Editing a minibinder against a bacterial nucleotidyltransferase domain-containing protein

Target sequence: MQQHDDLQTALALLFDNVPTGSKVSLFGSRARGGARVKSDHDFLVIEPRVRDCFAEMVRLSSLLGSALIPADILVLSESTFQRWRREPNSLANHAWREGRIYESVA

Starting binder sequence: MSLNGHYELSEEKRKKLEEFKRTPRFTEEELEEAKKFLDELDKENSAEYAEIMAKDPITLEDADDIIRMVSYVKEIAEVVYRQEERLKRERERQ

Backbone model:
């Protein structure tokens, strides 16, 4: 119940609250340690354009917190994500290699 | 570089944040102090965030530092919001 319900709820909330065309990548504690005893969810939200990534991170993290889903949120613009994706050891490269990028169907 | 990252609040600011979080009811003056604290933190974070992002690209360790910065802002912003809403409701009952 806990993992699957939380993930589905988080994705629905994020996609309802970000611009059309945004993507969400799961990157997480599995890559950093394996065991998930007390892990938060780690999301990279990729928005087509974003004015203030830091403020957006605060906004989306607070959104999930109010729904009782503790999560770490990072935000990049699409252009920054694509530029970093090719760089070894970058945040975007790790997210890309995981292969878990979700898109809104609508 | 460690799992706790490079970024931490100074001991002085950390103590002040904990004091704000522990205070059940703000006076108007305490609300203004907390708003100033949030504003100062935002300004400091803008500079630090810009320095981190200038690495272009950033690593997962850099991302952990950013996550910690966001967490502190979220904590104080939540306190300010909650206390301000309570003071507004108390005035409206008068």
């Amino acid at each position: 119940m806990q993992q699957h319900d939380d993930l589905q709820t988080a994705l629905a909330l994020l996609f309802d609250n970000v611009p059309t065309g945004s993507k969400v990548s799961l990157f997480g504690s599995r890559a950093r340690g394996g065991a998930r005893v007390k892990s938060d969810h780690d999301f990279l939200v990729i928005e087509p354009r974003v004015r203030d990534c830091f403020a957006e991170m605060v906004r989306l993290s607070s959104l999930l917190g109010s729904a009782l889903i503790p999560a770490d949120i990072l935000v990049l613009s699409e252009s920054t994500f694509q530029r970093w994706r090719r760089e070894p050891n970058s945040l975007a490269n790790h997210a890309w290699r995981e292969g878990r990028i979700y898109e809104s169907v609508a | 570089m460690s799992l706790n990252g490079h970024y931490e609040l100074s001991e002085e600011k950390r103590k002040k944040l904990e004091e704000f979080k522990r205070t059940p009811r703000f006076t108007e003056e305490e609300l203004e102090e907390a708003k100033k604290f949030l504003d100062e933190l935002d300004k400091e974070n803008s500079a630090e965030y810009a320095e981190i992002m200038a690495k272009d690209p950033i690593t997962l360790e850099d991302a952990d530092d950013i996550i910690r910065m966001v967490s502190y802002v979220k904590e104080i912003a939540e306190v300010v919001y909650r206390q301000e809403e309570r003071l507004k409701r108390e005035r409206e009952r008068q």

The site on the target includes a helical stretch bearing Phe54, Met57 and Val58, strand residues Phe27, Asp72 and Leu74, and a region around Arg83, Trp84, Leu91 and His94. The 94-residue binder meets it with helix 2, helix 3 and the loop between them. All structures and binding effects here are computed predictions, not measurements.

Edits are always to the binder. Each candidate is made from, and compared with, the parent sequence, meaning the best design up to that point.

Problem 1. What happens when loop residue Asp56 changes to Glu? Solution. The modelled interaction is about as strong as before, so the parent sequence stays. Both side chains form a salt bridge with target Arg83 and a hydrogen bond to target Trp84, and Glu also rests against that tryptophan. The loop apparently accommodates an acidic side chain of either length.

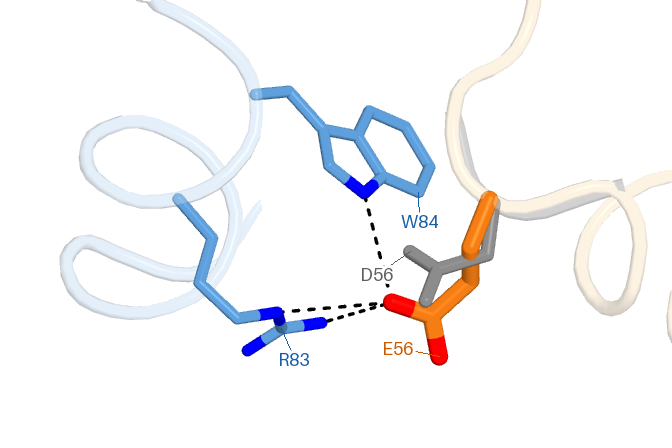
Asp56 to Glu beside target Arg83 and Trp84, with the old side chain gray, the new one orange and target residues blue. Each close-up shows one of several predicted models, with close polar atoms joined by dashes; only those that persist from model to model count as bonds in the text.

Problem 2. How does a candidate fare with Ile58 to Ala, Asp64 to Asn, Val70 to Thr and Val73 to Trp? Solution. It underperforms badly in silico and is dropped. Ala58 keeps its backbone hydrogen bond to target Leu91 but no longer packs against that residue. Neutral Asn64 loses the salt bridge to target Arg32. Thr70 only grazes target Met57, and both it and Trp73 lose contact with target Phe54. These losses probably outweigh a new salt bridge between binder Lys74 and target Asp72.

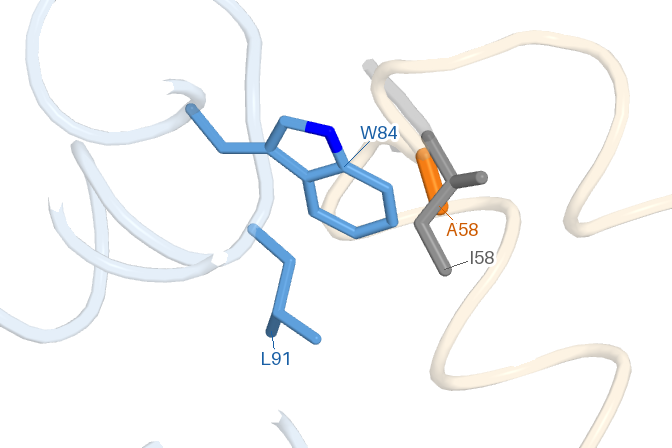
Ile58 to Ala, with target Trp84 and Leu91.

Problem 3. What does Ile58 to Ser do by itself in the loop? Solution. Predicted binding hardly changes, and the edit is not kept. Ser58 still touches target Trp84 but gives up both the packing and the backbone hydrogen bond with target Leu91. Elsewhere, binder Tyr49 picks up target Cys53. A large hydrophobic side chain therefore seems dispensable at position 58.

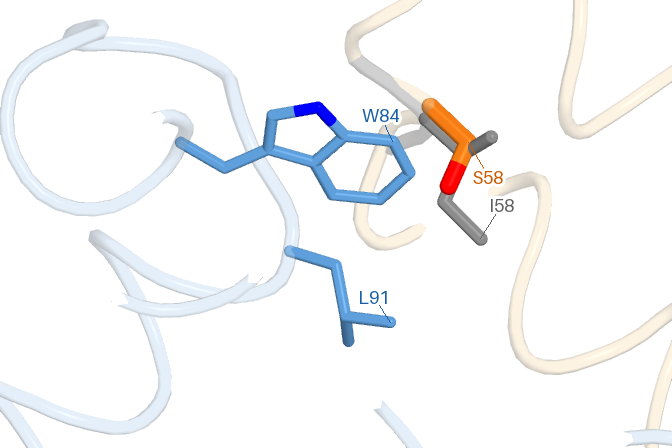
Ile58 to Ser, with target Trp84 and Leu91.

Problem 4. What follows from Pro57 to Trp, Ala63 to Asp, Met69 to Trp and Val70 to Leu? Solution. The modelled interface deteriorates sharply, and the parent sequence stands. The candidate cannot be placed reliably, so only the old contacts offer clues. Pro57 lies against target Trp84, Glu87 and Ser90, Ala63 against target Leu74 and Leu91, and Met69 and Val70 against target Phe54. Added bulk, or a charge among leucines, could be responsible.

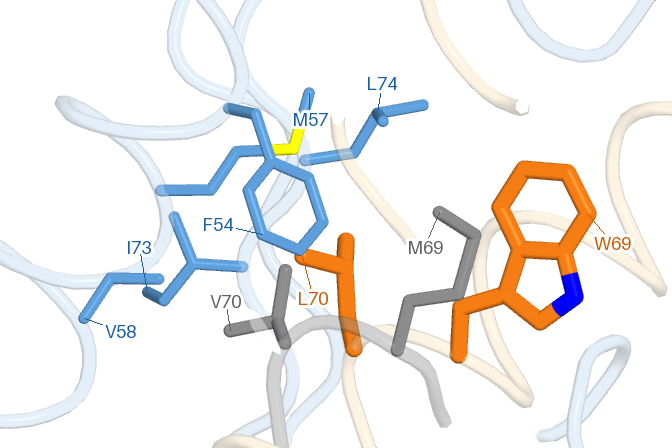
Val70 to Leu and Met69 to Trp, with target Phe54, Met57, Val58, Ile73 and Leu74.

Problem 5. What is the effect of Asn45 to Asp, Ile58 to Thr, Leu60 to Met and Val73 to Glu? Solution. The combination is predicted to impair binding severely and is discarded. Asp45 and Glu73 both stay against target Phe54, but Glu73 loses target Val58. Thr58 retains only its backbone bond to target Leu91, along with its contact with target Trp84, while Met60 trades target Phe27 for Leu91. Carboxylates beside a nonpolar ring may be costly, although no edit is isolated.

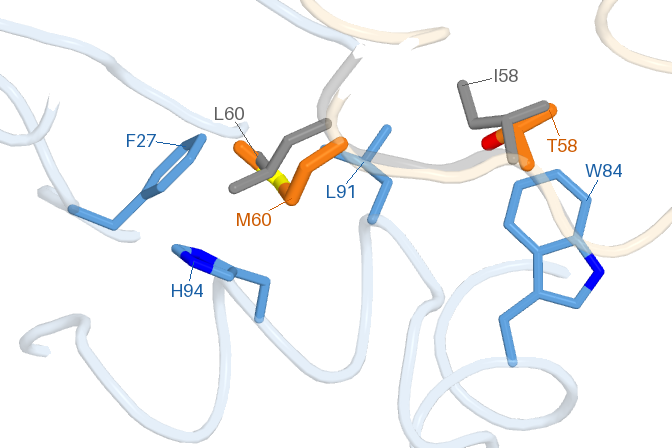
Leu60 to Met and Ile58 to Thr, with target Phe27, Trp84, Leu91 and His94.

Problem 6. Where do Ile58 to Pro, Thr59 to Arg, Asp64 to Glu and Met69 to Phe lead? Solution. The modelled interaction gets much weaker, so none is adopted. No dependable arrangement of the complex emerges. Proline has no backbone NH and restricts the loop where Ile58 hydrogen-bonds to target Leu91, and Arg59 adds bulk where Thr only brushes target Asn89 and Leu91. Either might matter, as might disturbing the contacts of Asp64 with target Arg32 and Met69 with target Phe54.

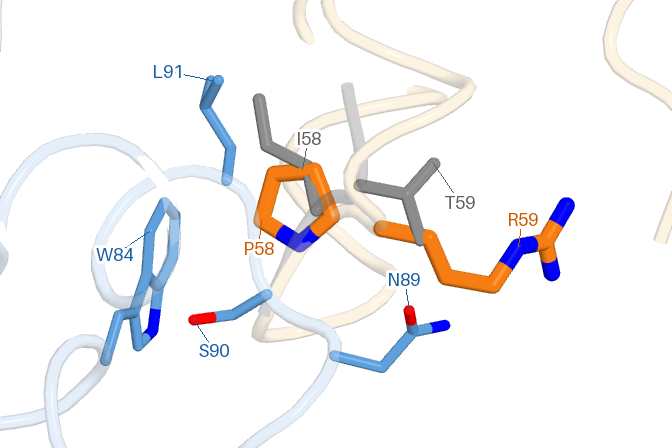
Ile58 to Pro and Thr59 to Arg, with target Trp84, Asn89, Ser90 and Leu91.

Problem 7. What comes of Asp56 to Asn, Ile58 to Arg, Leu60 to Asp and Ile66 to Met? Solution. This candidate falls far below the parent sequence in silico and is set aside. The binder sits differently on the target. Asn56 loses target Arg83 and Trp84, Arg58 now forms a salt bridge with target Asp52, and Asp60 leaves target Phe27 and His94. Met66 keeps target Met57 and Leu74 and adds Phe54. Changing so much of the charge around the loop plausibly unsettles the original fit.

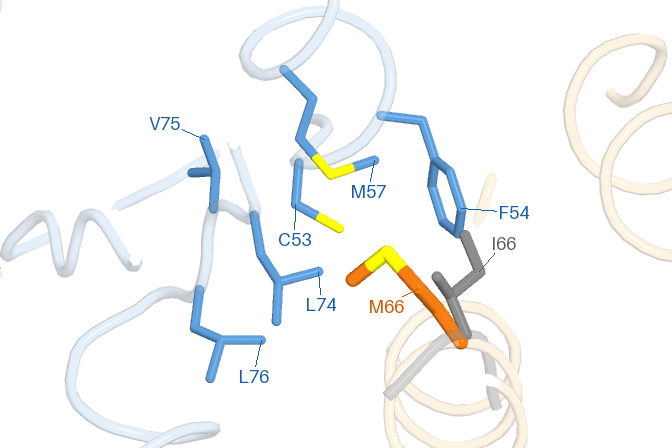
Ile66 to Met, with the old binder laid onto the new pose, near target Cys53, Phe54, Met57, Leu74, Val75 and Leu76.

Problem 8. How do Tyr49 to Gln, Pro57 to Glu, Ala63 to Leu and Asp64 to Ile play out? Solution. Predicted binding suffers greatly, and the parent sequence is retained. The position of the binder becomes uncertain. Gln49 removes an aromatic neighbor of target Phe54, Glu57 brings negative charge near target Glu87, and Ile64 cannot form a salt bridge with target Arg32. Leu63 may also crowd the target leucines that Ala touches.

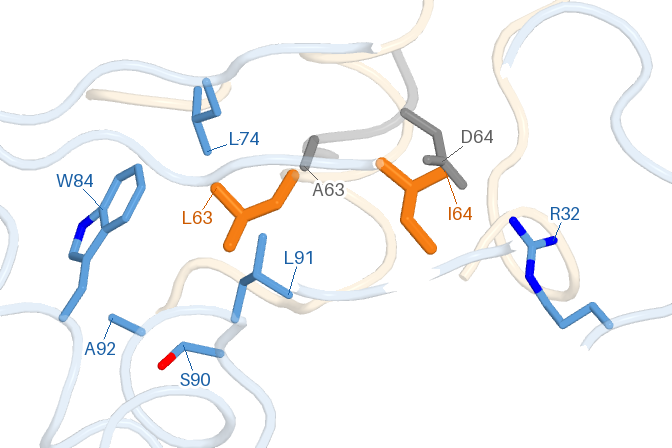
Ala63 to Leu and Asp64 to Ile, with target Arg32, Leu74, Trp84, Ser90, Leu91 and Ala92.

Problem 9. What about Val70 to Asn alone, in helix 3? Solution. The candidate performs about level with the parent sequence in silico and does not replace it. Val70 lies against target Phe54, Met57 and Val58, whereas Asn70 keeps only Met57. Binder Ser46 and Tyr49 gain contacts with target Phe54 and Cys53, respectively, which may compensate. A position can look central and still tolerate a polar residue.

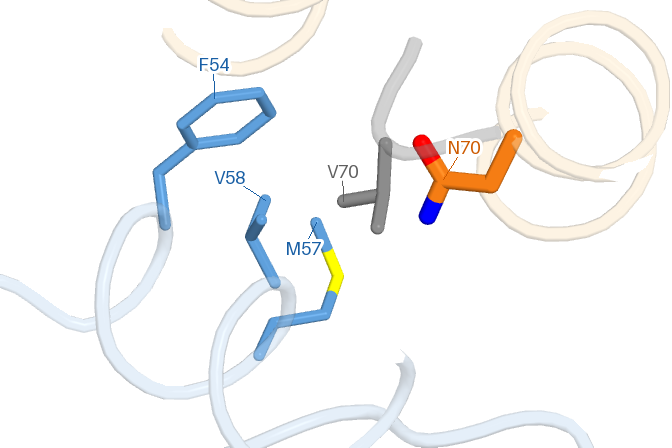
Val70 to Asn, with target Phe54, Met57 and Val58.

Problem 10. What does Leu60 to Val do in helix 3? Solution. The modelled interaction gets weaker, so Leu stays. Leu60 reaches target Phe27 and His94, while the shorter Val60 touches target Leu91 and His94 and misses Phe27. Both side chains are hydrophobic, which suggests that length and shape matter here. Valine is also less suited to a helix.

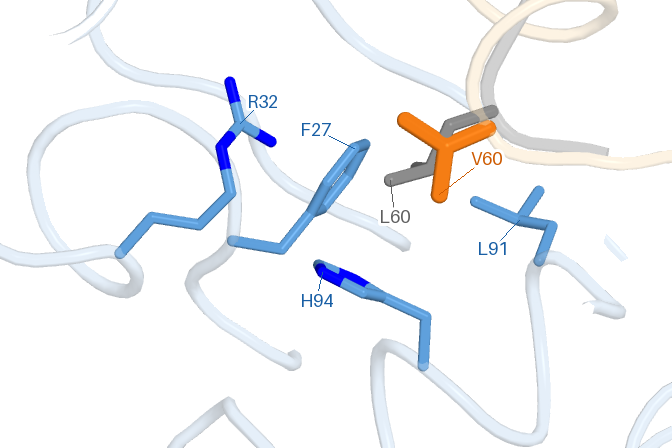
Leu60 to Val, with target Phe27, Arg32, Leu91 and His94.

Problem 11. What results from Pro57 to Ile, Ala63 to Ile, Ile67 to Val and Lys74 to Arg? Solution. The modelled interface is much poorer, and the candidate is dropped. It has no trustworthy placement. Val67 shortens a side chain that meets target Asp72 and Leu74, and Arg74 enlarges one that hydrogen-bonds to target Ser61. As in candidates 4 and 8, Pro57 and Ala63 are replaced together, so suspicion falls on the pair without separating them.

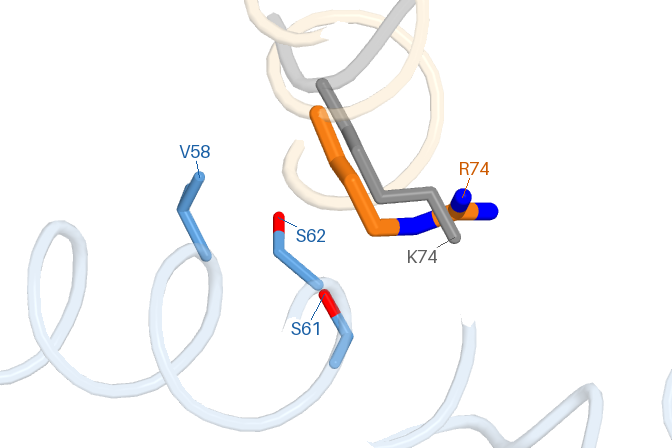
Lys74 to Arg, with target Val58, Ser61 and Ser62.

Problem 12. What happens when Asp42 changes to Phe in helix 2? Solution. The edit is predicted to improve binding, and this candidate becomes the parent sequence. Asp42 makes no lasting contact with the target, whereas Phe42 settles against target Phe54 and Ala55. Binder Ser46 also meets Phe54, though binder Lys74 loses its hydrogen bond to target Ser61. The gain likely comes from covering more nonpolar surface with an aromatic ring.

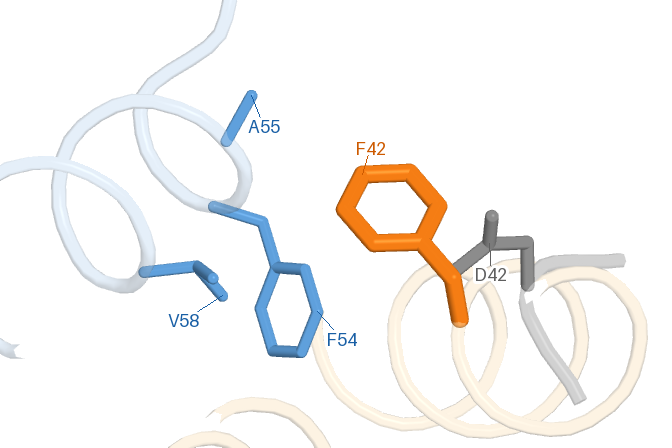
Asp42 to Phe, with target Phe54, Ala55 and Val58.

Problem 13. How does a candidate fare with Ser46 to Lys, Thr59 to Asp, Ser71 to Asn and Glu78 to Leu? Solution. It outperforms the parent sequence in silico, and all four edits are carried forward. Lys46 stays against target Phe54 and adds a salt bridge to target Asp52. Asn71 hydrogen-bonds to target Asp72, where Ser had no stable partner. Leu78 lies across target Ser62, Gly65 and Ser66, whose small size presumably leaves room for it, whereas Glu only skimmed Gly65. Asp59 remains peripheral, and binder Phe42 now also reaches target Val58. The credit belongs to the set.

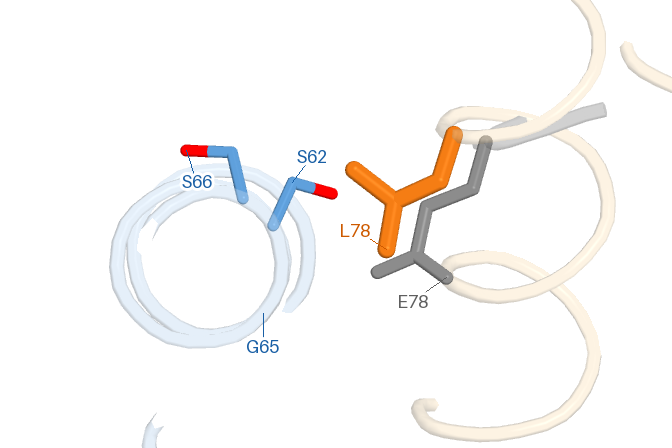
Glu78 to Leu, with target Ser62, Gly65 and Ser66.

Problem 14. What is the effect of Met53 to Tyr in helix 2? Solution. The modelled interface is essentially as good as before, and Met is kept. Both residues lean on target Trp84, and Tyr adds a hydrogen bond to target Thr80. That bond brings no evident gain, perhaps because it only replaces bonds to water.

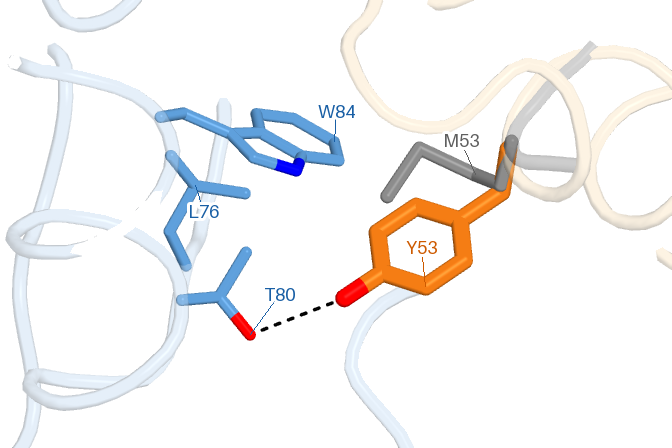
Met53 to Tyr, with target Leu76, Thr80 and Trp84.

Problem 15. What follows from Tyr49 to Phe, Asp56 to Ile, Asp64 to Phe and Ile67 to His? Solution. Binding is predicted to be heavily impaired, so the parent sequence holds. The complex cannot be modelled with confidence. Removing both aspartates rules out their salt bridges with target Arg83 and Arg32, a plausible cause. His67 also puts a polar ring by target Leu74, while Phe49 drops the hydroxyl from a residue lying against target Phe54 and Met57.

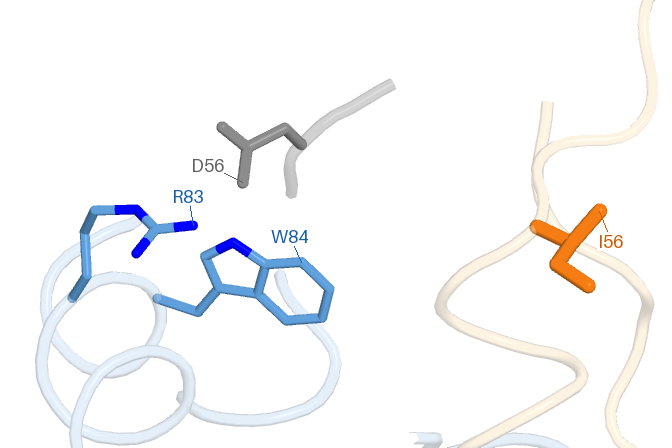
Asp56 to Ile, with the variant laid onto the earlier design's pose, beside target Arg83 and Trp84.

Problem 16. What comes of Phe42 to Met, Leu60 to His, Ala77 to Met and Leu78 to Val? Solution. The candidate underperforms in silico and is not kept. Met42 holds target Phe54 and Ala55 but loses Val58, which Met77 now touches. In this parent sequence Leu60 meets target Arg32, Leu91 and His94, whereas His60 merely grazes target Lys38. Binder Ile58 and Ala63 also let go of target Leu91, and Val78 loses its hold on the target. Thinner packing at both ends of helix 3 may explain the decline.

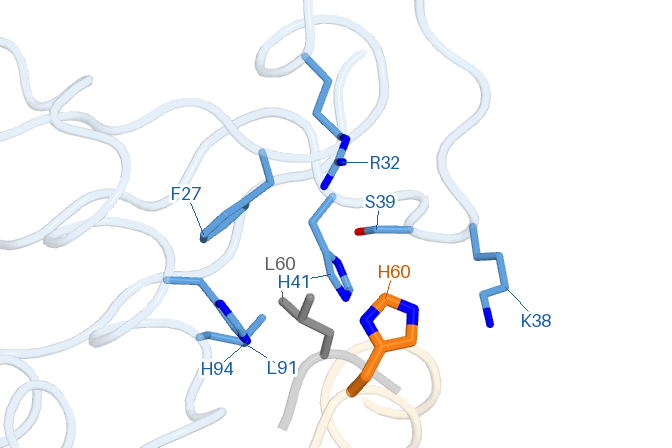
Leu60 to His, with target Phe27, Arg32, Lys38, Ser39, His41, Leu91 and His94.

Problem 17. What does Phe42 to Ile do by itself? Solution. The modelled interaction weakens, and Phe stays. Phe42 covers target Phe54, Ala55 and Val58, but Ile42 makes only glancing contact with Phe54. Hydrophobicity alone seems insufficient, and the reach and flat face of the ring probably matter.

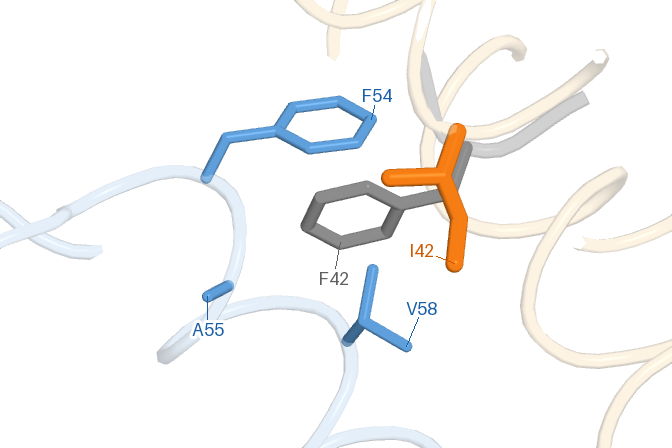
Phe42 to Ile, with target Phe54, Ala55 and Val58.

The best design overall is candidate 13, which carries Asp42 to Phe, Ser46 to Lys, Thr59 to Asp, Ser71 to Asn and Glu78 to Leu. It far outperforms the starting binder in silico, and its interface is predicted with confidence.

Final binder sequence: MSLNGHYELSEEKRKKLEEFKRTPRFTEEELEEAKKFLDELFKENKAEYAEIMAKDPIDLEDADDIIRMVNYVKEIALVVYRQEERLKRERERQ

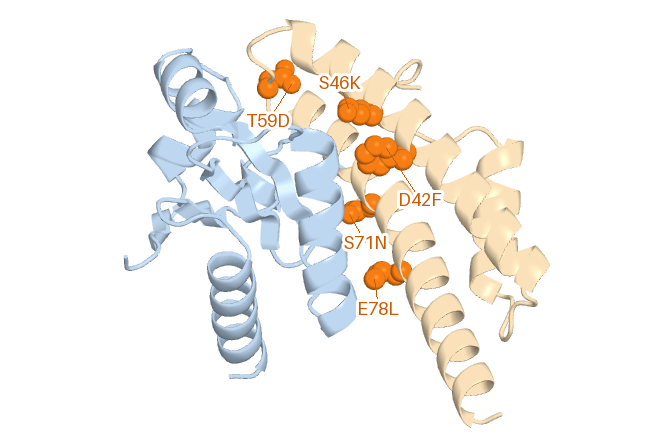
The whole final complex, with the target pale blue, the binder pale orange and side chains that differ from the start as orange spheres.

What does this target want from a binder? The predictions favor broad cover of target Phe54 and its neighbors, supplied by binder Phe42, Tyr49, Ile66, Met69, Val70 and Val73. Single edits give the clearest support to Phe over Asp or Ile at position 42, and to Leu over Val at position 60, near target His94. Lys46 by target Asp52, Asn71 by target Asp72 and Leu78 over target Gly65 are favored as a group, together with Asp59.

The predictions also favor keeping Asp or Glu at position 56 for target Arg83, Asp64 for target Arg32, Pro57 by target Trp84 and a small Ala63 by target Leu91, although losing these is tested only in combinations. Binder positions 53, 58 and 70 accept Tyr, Ser and Asn, respectively, with little predicted change. The changes to avoid are shortening the side chains at 42 and 60 and, more tentatively, removing the acidic partners of the target's arginines or replacing Pro57 and Ala63 together.